Researcher: The target is a copper chaperone from Pseudomonadota: MLNLHVTGMTCGHCEAAVTRAIHSVDPLAEVTVNRAAERVTVDSPADPEAVRRAIEDEGYGASQAA

The starting nanobody, numbered sequentially along its chain, is: QVQLQESGGGLVQAGGSLRLSCTTSGLTDSISVVSWFRQAPGEEREFVGAISRKTGRTDYADSVKGRFTISRDNAKNTFYLQMNSLKTEDTAVYYCAARPYGVGYRARDYAYWGQGTQVTVSS

Computed backbone of the complex, before any changes:
Amino acid sequence: MLNLHVTGMTCGHCEAAVTRAIHSVDPLAEVTVNRAAERVTVDSPADPEAVRRAIEDEGYGASQAA
Amino acid sequence: QVQLQESGGGLVQAGGSLRLSCTTSGLTDSISVVSWFRQAPGEEREFVGAISRKTGRTDYADSVKGRFTISRDNAKNTFYLQMNSLKTEDTAVYYCAARPYGVGYRARDYAYWGQGTQVTVSS
Repeated sequence: MLNLHVTGMTCGHCEAAVTRAIHSVDPLAEVTVNRAAERVTVDSPADPEAVRRAIEDEGYGASQAA
Repeated sequence: QVQLQESGGGLVQAGGSLRLSCTTSGLTDSISVVSWFRQAPGEEREFVGAISRKTGRTDYADSVKGRFTISRDNAKNTFYLQMNSLKTEDTAVYYCAARPYGVGYRARDYAYWGQGTQVTVSS
């Protein structure tokens, strides 16, 4: 389970864009986006760095949540 | 604890179709992905395809893409493998397996396995 702090989700379509980015890394990943909390959780064995990079490539900030 | 049982295997002619079922029971909410694997005699167990239990998203091995389709019926806790355009090289024992949350997608990462069902494709 990956927990990410994701910033820049300022539009109504950002949830879908972030989800699509994650699915480009792992098509089976279960993704939950909470825009208000700036949090994304991902159930995937994918490399956390690959997931973070995919989100950043869409124009969002991303870091592992503590 | 999850139990899986495959059914629907049998003998089919090349070019034909067959549908396998995988019925799950027990703590099924603990499962994130159900996958189909197959094993021909003398070969290693091979990934066939997978489906996310909650979202229905799928992924397939290149060797079956376009010919096999995985679906689910969450009301029945059942997953299906629809096999079309069958070839003799599809002959194998087919297994369904359940992945708990938080583990990988390799066969060794799957905690729960069915007993297998034989599919034989004749020329």

Modeller: Every structure and binding outcome here comes from prediction, and none from measurement.

Researcher: What do R57Y and Y101S together do to binding?

Modeller: Predicted binding becomes weaker. In the parent sequence, our best design so far, CDR2's Arg57 lies against target His23 and hydrogen-bonds to it and the Pro27 backbone. CDR3's Tyr101 hydrogen-bonds to target Glu30 and touches Asp43. The variant has no reliable pose, and either swap could be responsible.

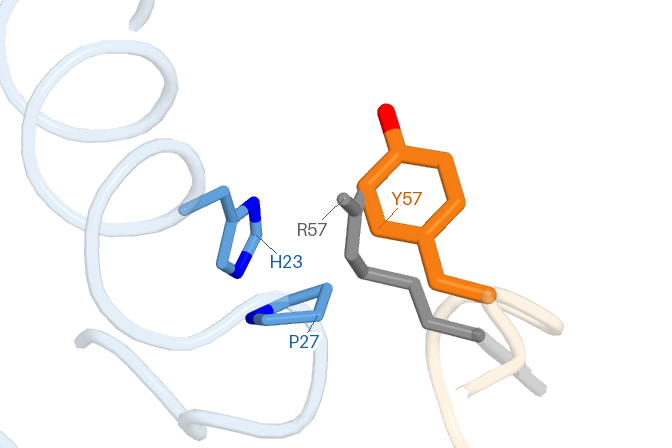
R57Y beside target His23 and Pro27, with the old side chain gray, the new one orange and target residues blue. Throughout, dashed lines are the polar contacts of just the one model drawn; the text counts only contacts that most of the models share.

Researcher: How does S32H fare against the parent sequence?

Modeller: It is predicted to fare worse. Ser32, in CDR1, only grazes target Asp43. A histidine ring may fit poorly there, though the variant's placement is too uncertain to tell.

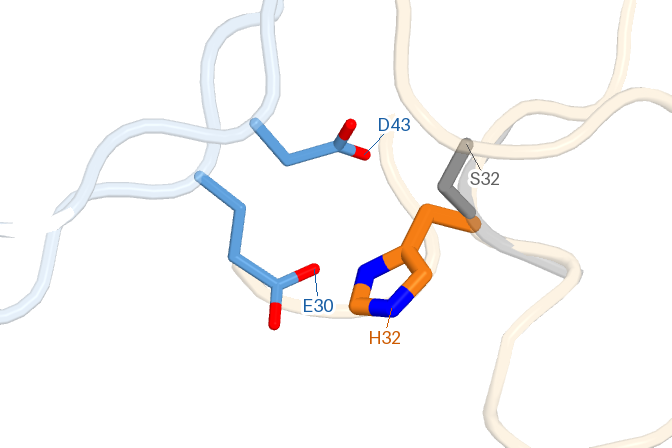
S32H overlaid on the parent pose, near target Glu30 and Asp43.

Researcher: Would R57E with G102A be preferred?

Modeller: No, the parent sequence is expected to bind far better. Glutamate reverses the binder's charge beside target His23 and Pro27, while alanine adds a methyl to Gly102, whose backbone hydrogen-bonds to target Asp43. Either might disturb the fit, but no dependable pose emerges.

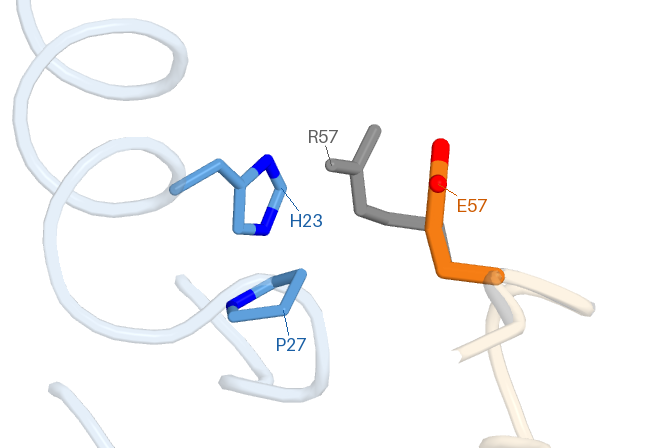
R57E overlaid on the parent pose, near target His23 and Pro27.

Researcher: Any binding benefit from Y101T?

Modeller: No predicted benefit, and no real harm. Threonine keeps contact with target Asp43 but gives up tyrosine's packing and hydrogen bond with Glu30, suggesting that the ring contributes little. The parent sequence stays.

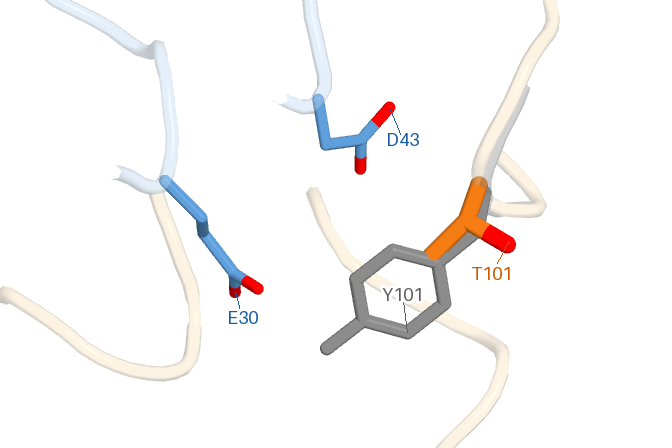
Y101T beside target Glu30 and Asp43.

Researcher: What consequence do T55H and Y101R have?

Modeller: Modelled binding becomes stronger, and both swaps carry forward. In CDR2, Thr55 has no steady contact, whereas His55 rests against target His23, Glu30 and Val31 and hydrogen-bonds to the Val31 backbone. Arg101 replaces tyrosine's hydrogen bond to target Glu30 with a salt bridge, still touching Asp43.

Meanwhile, binder Lys54 trades its salt bridge with target Glu30 for hydrogen bonds to Thr32 and the Val31 backbone, and binder Ser52 settles against target Leu28. A positive charge plausibly suits the two acidic strand residues, but this round cannot separate that from histidine's added reach.

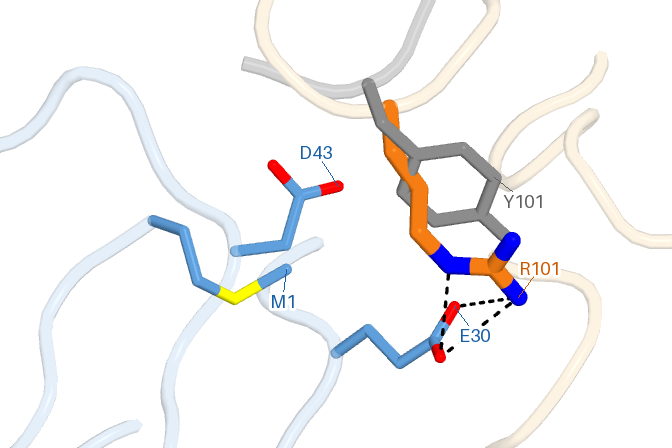
Y101R beside target Met1, Glu30 and Asp43.

Researcher: How does R101Y with G102V compare with this new parent sequence?

Modeller: It fares far worse in the prediction, with no trustworthy pose. Restoring tyrosine removes the charge that pairs with target Glu30. Valine's branched side chain could also distort the loop where Gly102 bonds to target Asp43.

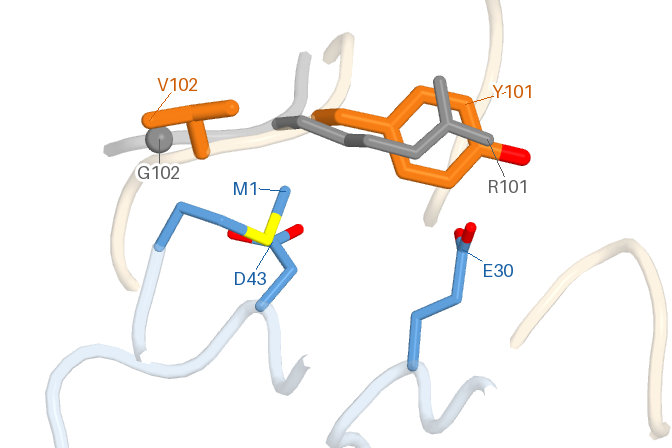
R101Y and G102V overlaid on the parent pose, near target Met1, Glu30 and Asp43.

Researcher: Would I51L with Y105N be the better choice?

Modeller: No, computed binding heavily favors the parent sequence. CDR2's Ile51 only brushes target Leu28, but CDR3's Tyr105 hydrogen-bonds to target Asp26 and lies against Asp26, Leu28 and Pro45, all in loops. Asparagine probably cannot cover that surface, although the pose is unresolved and I51L may contribute.

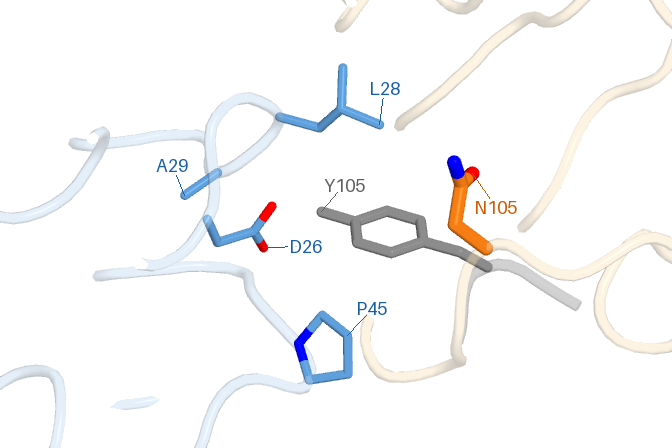
Y105N beside target Asp26, Leu28 and Pro45.

Researcher: Any gain from S52F?

Modeller: None, it is a large predicted liability. The binder's small Ser52 sits against target Leu28, so there may be no room for a phenyl ring. That remains an inference, since the variant cannot be placed reliably.

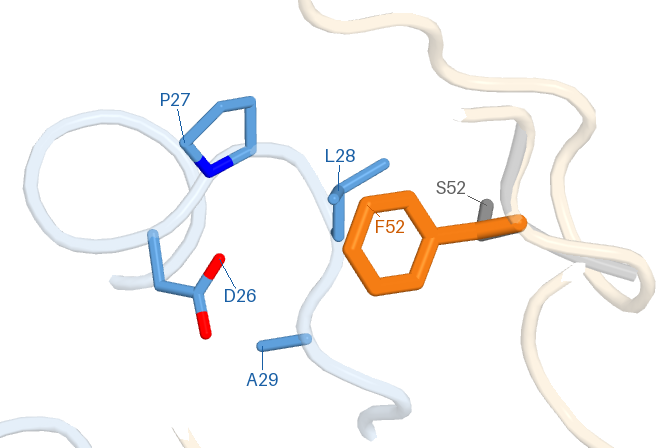
S52F overlaid on the parent pose, near target Asp26, Pro27, Leu28 and Ala29.

Researcher: What happens to binding with I51V and Y105R?

Modeller: It is predicted to become much weaker, and the new contacts are uncertain. Valine trims a side chain that hardly reaches target Leu28. Arginine could in principle pair with target Asp26, but may be a poor substitute for tyrosine's ring against Leu28 and Pro45. Neither swap is isolated.

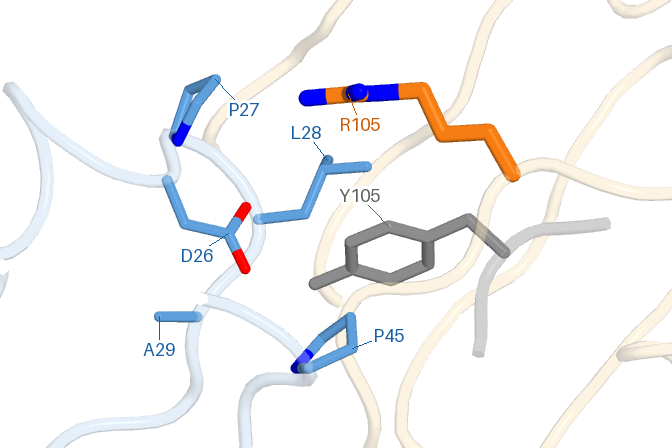
Y105R overlaid on the parent pose, near target Asp26, Leu28 and Pro45.

Researcher: How does S32N with R57N fare?

Modeller: Better, by prediction, and it becomes the parent sequence. Ser32 only skims target Glu30 and Asp43, while Asn32 hydrogen-bonds to both. Arg57 by now merely rests on target His23; Asn57 keeps that contact and restores hydrogen bonds to His23 and the Pro27 backbone. A short amide seems to suit both sites, though either swap could supply the gain. Binder Ser52 loses its packing against target Leu28.

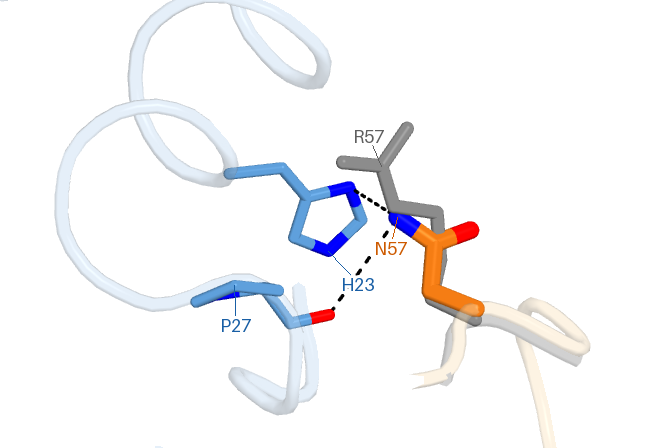
R57N beside target His23 and Pro27.

Researcher: Would K54P with Y105F be preferred over that?

Modeller: No, the parent sequence is modelled to bind far better. Lys54 touches target Glu30 and bonds to Val31 and Thr32; proline removes its long side chain and constrains CDR2. Phenylalanine lacks the hydroxyl for bonding to target Asp26. With no credible pose, either loss could explain it.

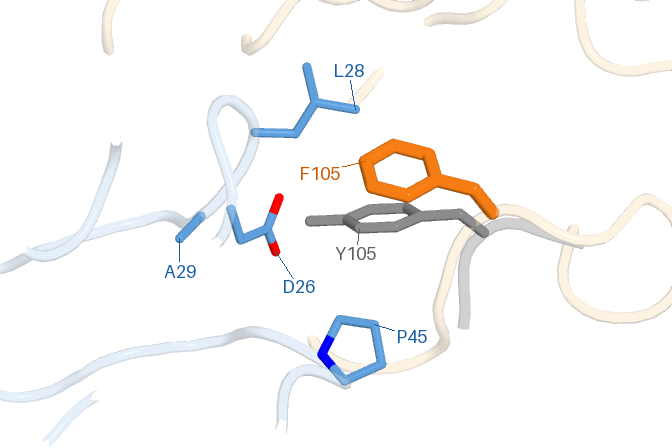
Y105F overlaid on the parent pose, near target Asp26, Leu28 and Pro45.

Researcher: Any benefit from D59M with Y105H?

Modeller: None, the pair is a major computed liability. Met59 sits against target Pro27 and Leu28 just as Asp59 does in CDR2. His105 keeps tyrosine's hydrogen bond to target Asp26 and its packing partners. The contacts do not explain this drop.

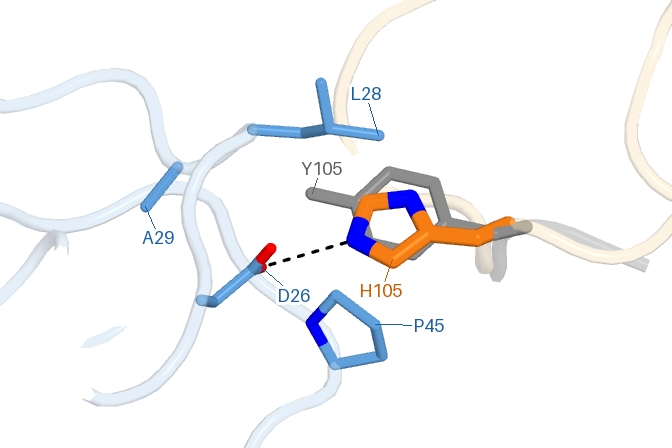
Y105H beside target Asp26, Leu28 and Pro45.

Researcher: What effect do N32R and N57Q have?

Modeller: Expected binding becomes much weaker. Asn32 bonds to target Glu30 and Asp43, and Asn57 to target His23 and Pro27. Both replacements are longer and may overshoot those partners, even though arginine's charge complements the acids. No settled pose is available to check this.

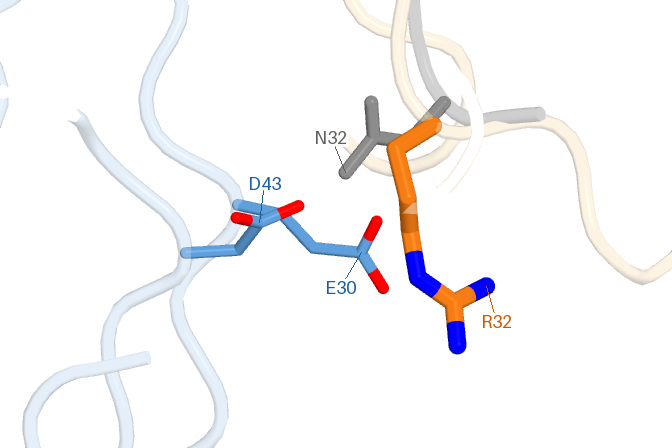
N32R beside target Glu30 and Asp43.

Researcher: How does S52Y with R101K compare?

Modeller: It is predicted to fare far worse, without a clear pose. Tyrosine, like phenylalanine earlier, puts a ring where serine lightly touches target Leu28. Lysine keeps the charge but lacks arginine's broad guanidinium group for engaging target Glu30 and Asp43. The ring alone might suffice, so lysine's effect is unknown.

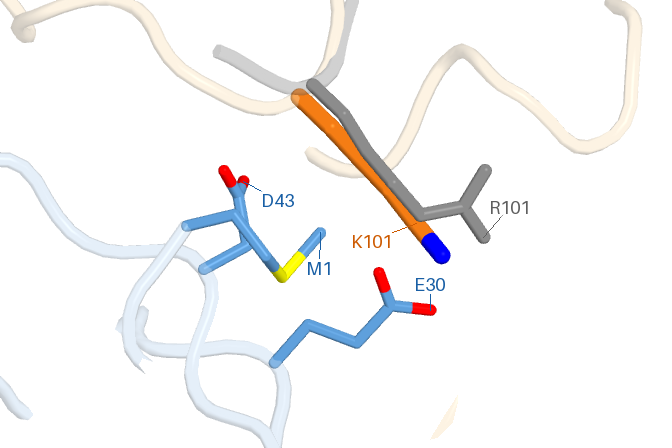
R101K overlaid on the parent pose, near target Met1, Glu30 and Asp43.

Researcher: Would R101Y alone be preferred?

Modeller: No, the parent sequence has far better predicted binding. Tyr101 touches target Met1 and Asp43, and binder Ser52 regains its packing against target Leu28, but the salt bridge to Glu30 disappears. Since tyrosine and threonine come out alike earlier, this round suggests that arginine's charge pairing matters more than bulk.

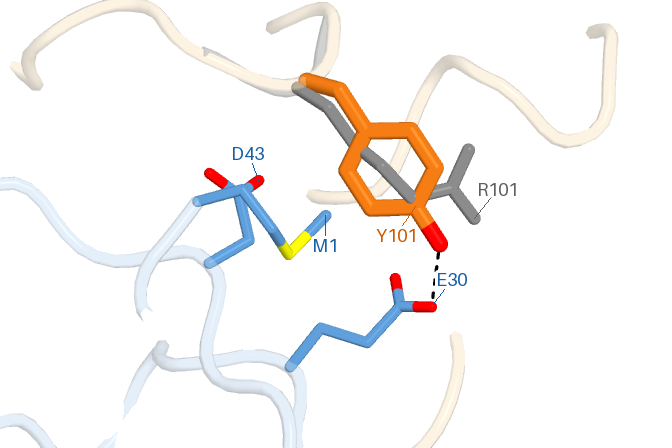
R101Y beside target Met1, Glu30 and Asp43.

Researcher: Any binding benefit from N57T?

Modeller: Yes, a predicted benefit, and the swap is kept. Thr57 retains asparagine's packing against target His23 and its hydrogen bond to the Pro27 backbone, but loses the bond to His23. Compact, branched threonine may fit better beside that helix residue, though the contacts alone do not explain the gain.

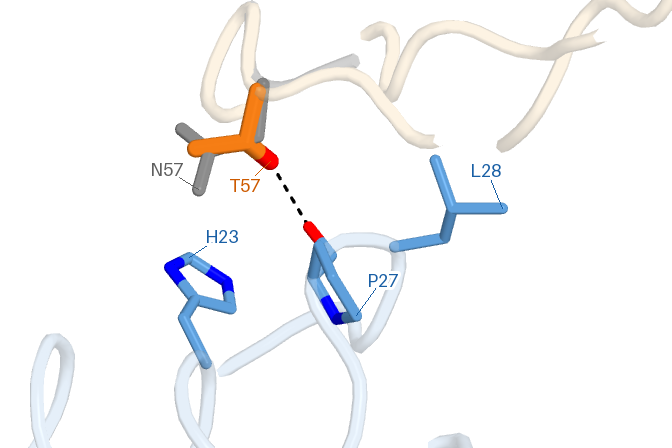
N57T beside target His23, Pro27 and Leu28.

Researcher: Which design is best overall?

Modeller: The one carrying S32N, T55H, R57T and Y101R, which has a confidently modelled interface and is predicted to bind far better than the start: QVQLQESGGGLVQAGGSLRLSCTTSGLTDSINVVSWFRQAPGEEREFVGAISRKHGTTDYADSVKGRFTISRDNAKNTFYLQMNSLKTEDTAVYYCAARPRGVGYRARDYAYWGQGTQVTVSS

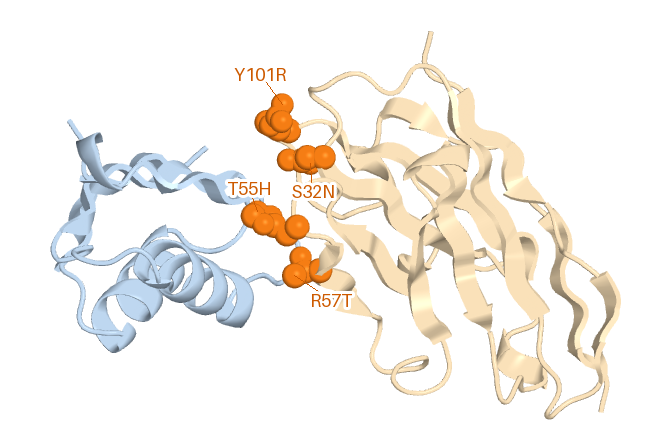
The final complex, with the target pale blue, the binder pale orange and side chains that differ from the start as orange spheres.

Researcher: What does this target want from a binder?

Modeller: At target Glu30 and Asp43, the predictions favor positive charge and hydrogen-bond donors: the binder's Arg101 most clearly, alongside Asn32, the Gly102 backbone and Arg99, which forms a salt bridge with Asp43. Along target Val31 and Thr32, they favor polar side chains with reach, as in Lys54 and His55, and beside target His23 and Pro27, a compact Thr57.

Target Leu28 is covered by binder Val33, Ala50, Asp59 and Tyr105, with that tyrosine also bonding to target Asp26. Every round replacing Tyr105 or Gly102 fares far worse, though always with a second swap. The predictions therefore favor keeping both, and avoiding bulky residues at binder positions 32 and 52 or a return to tyrosine at 101.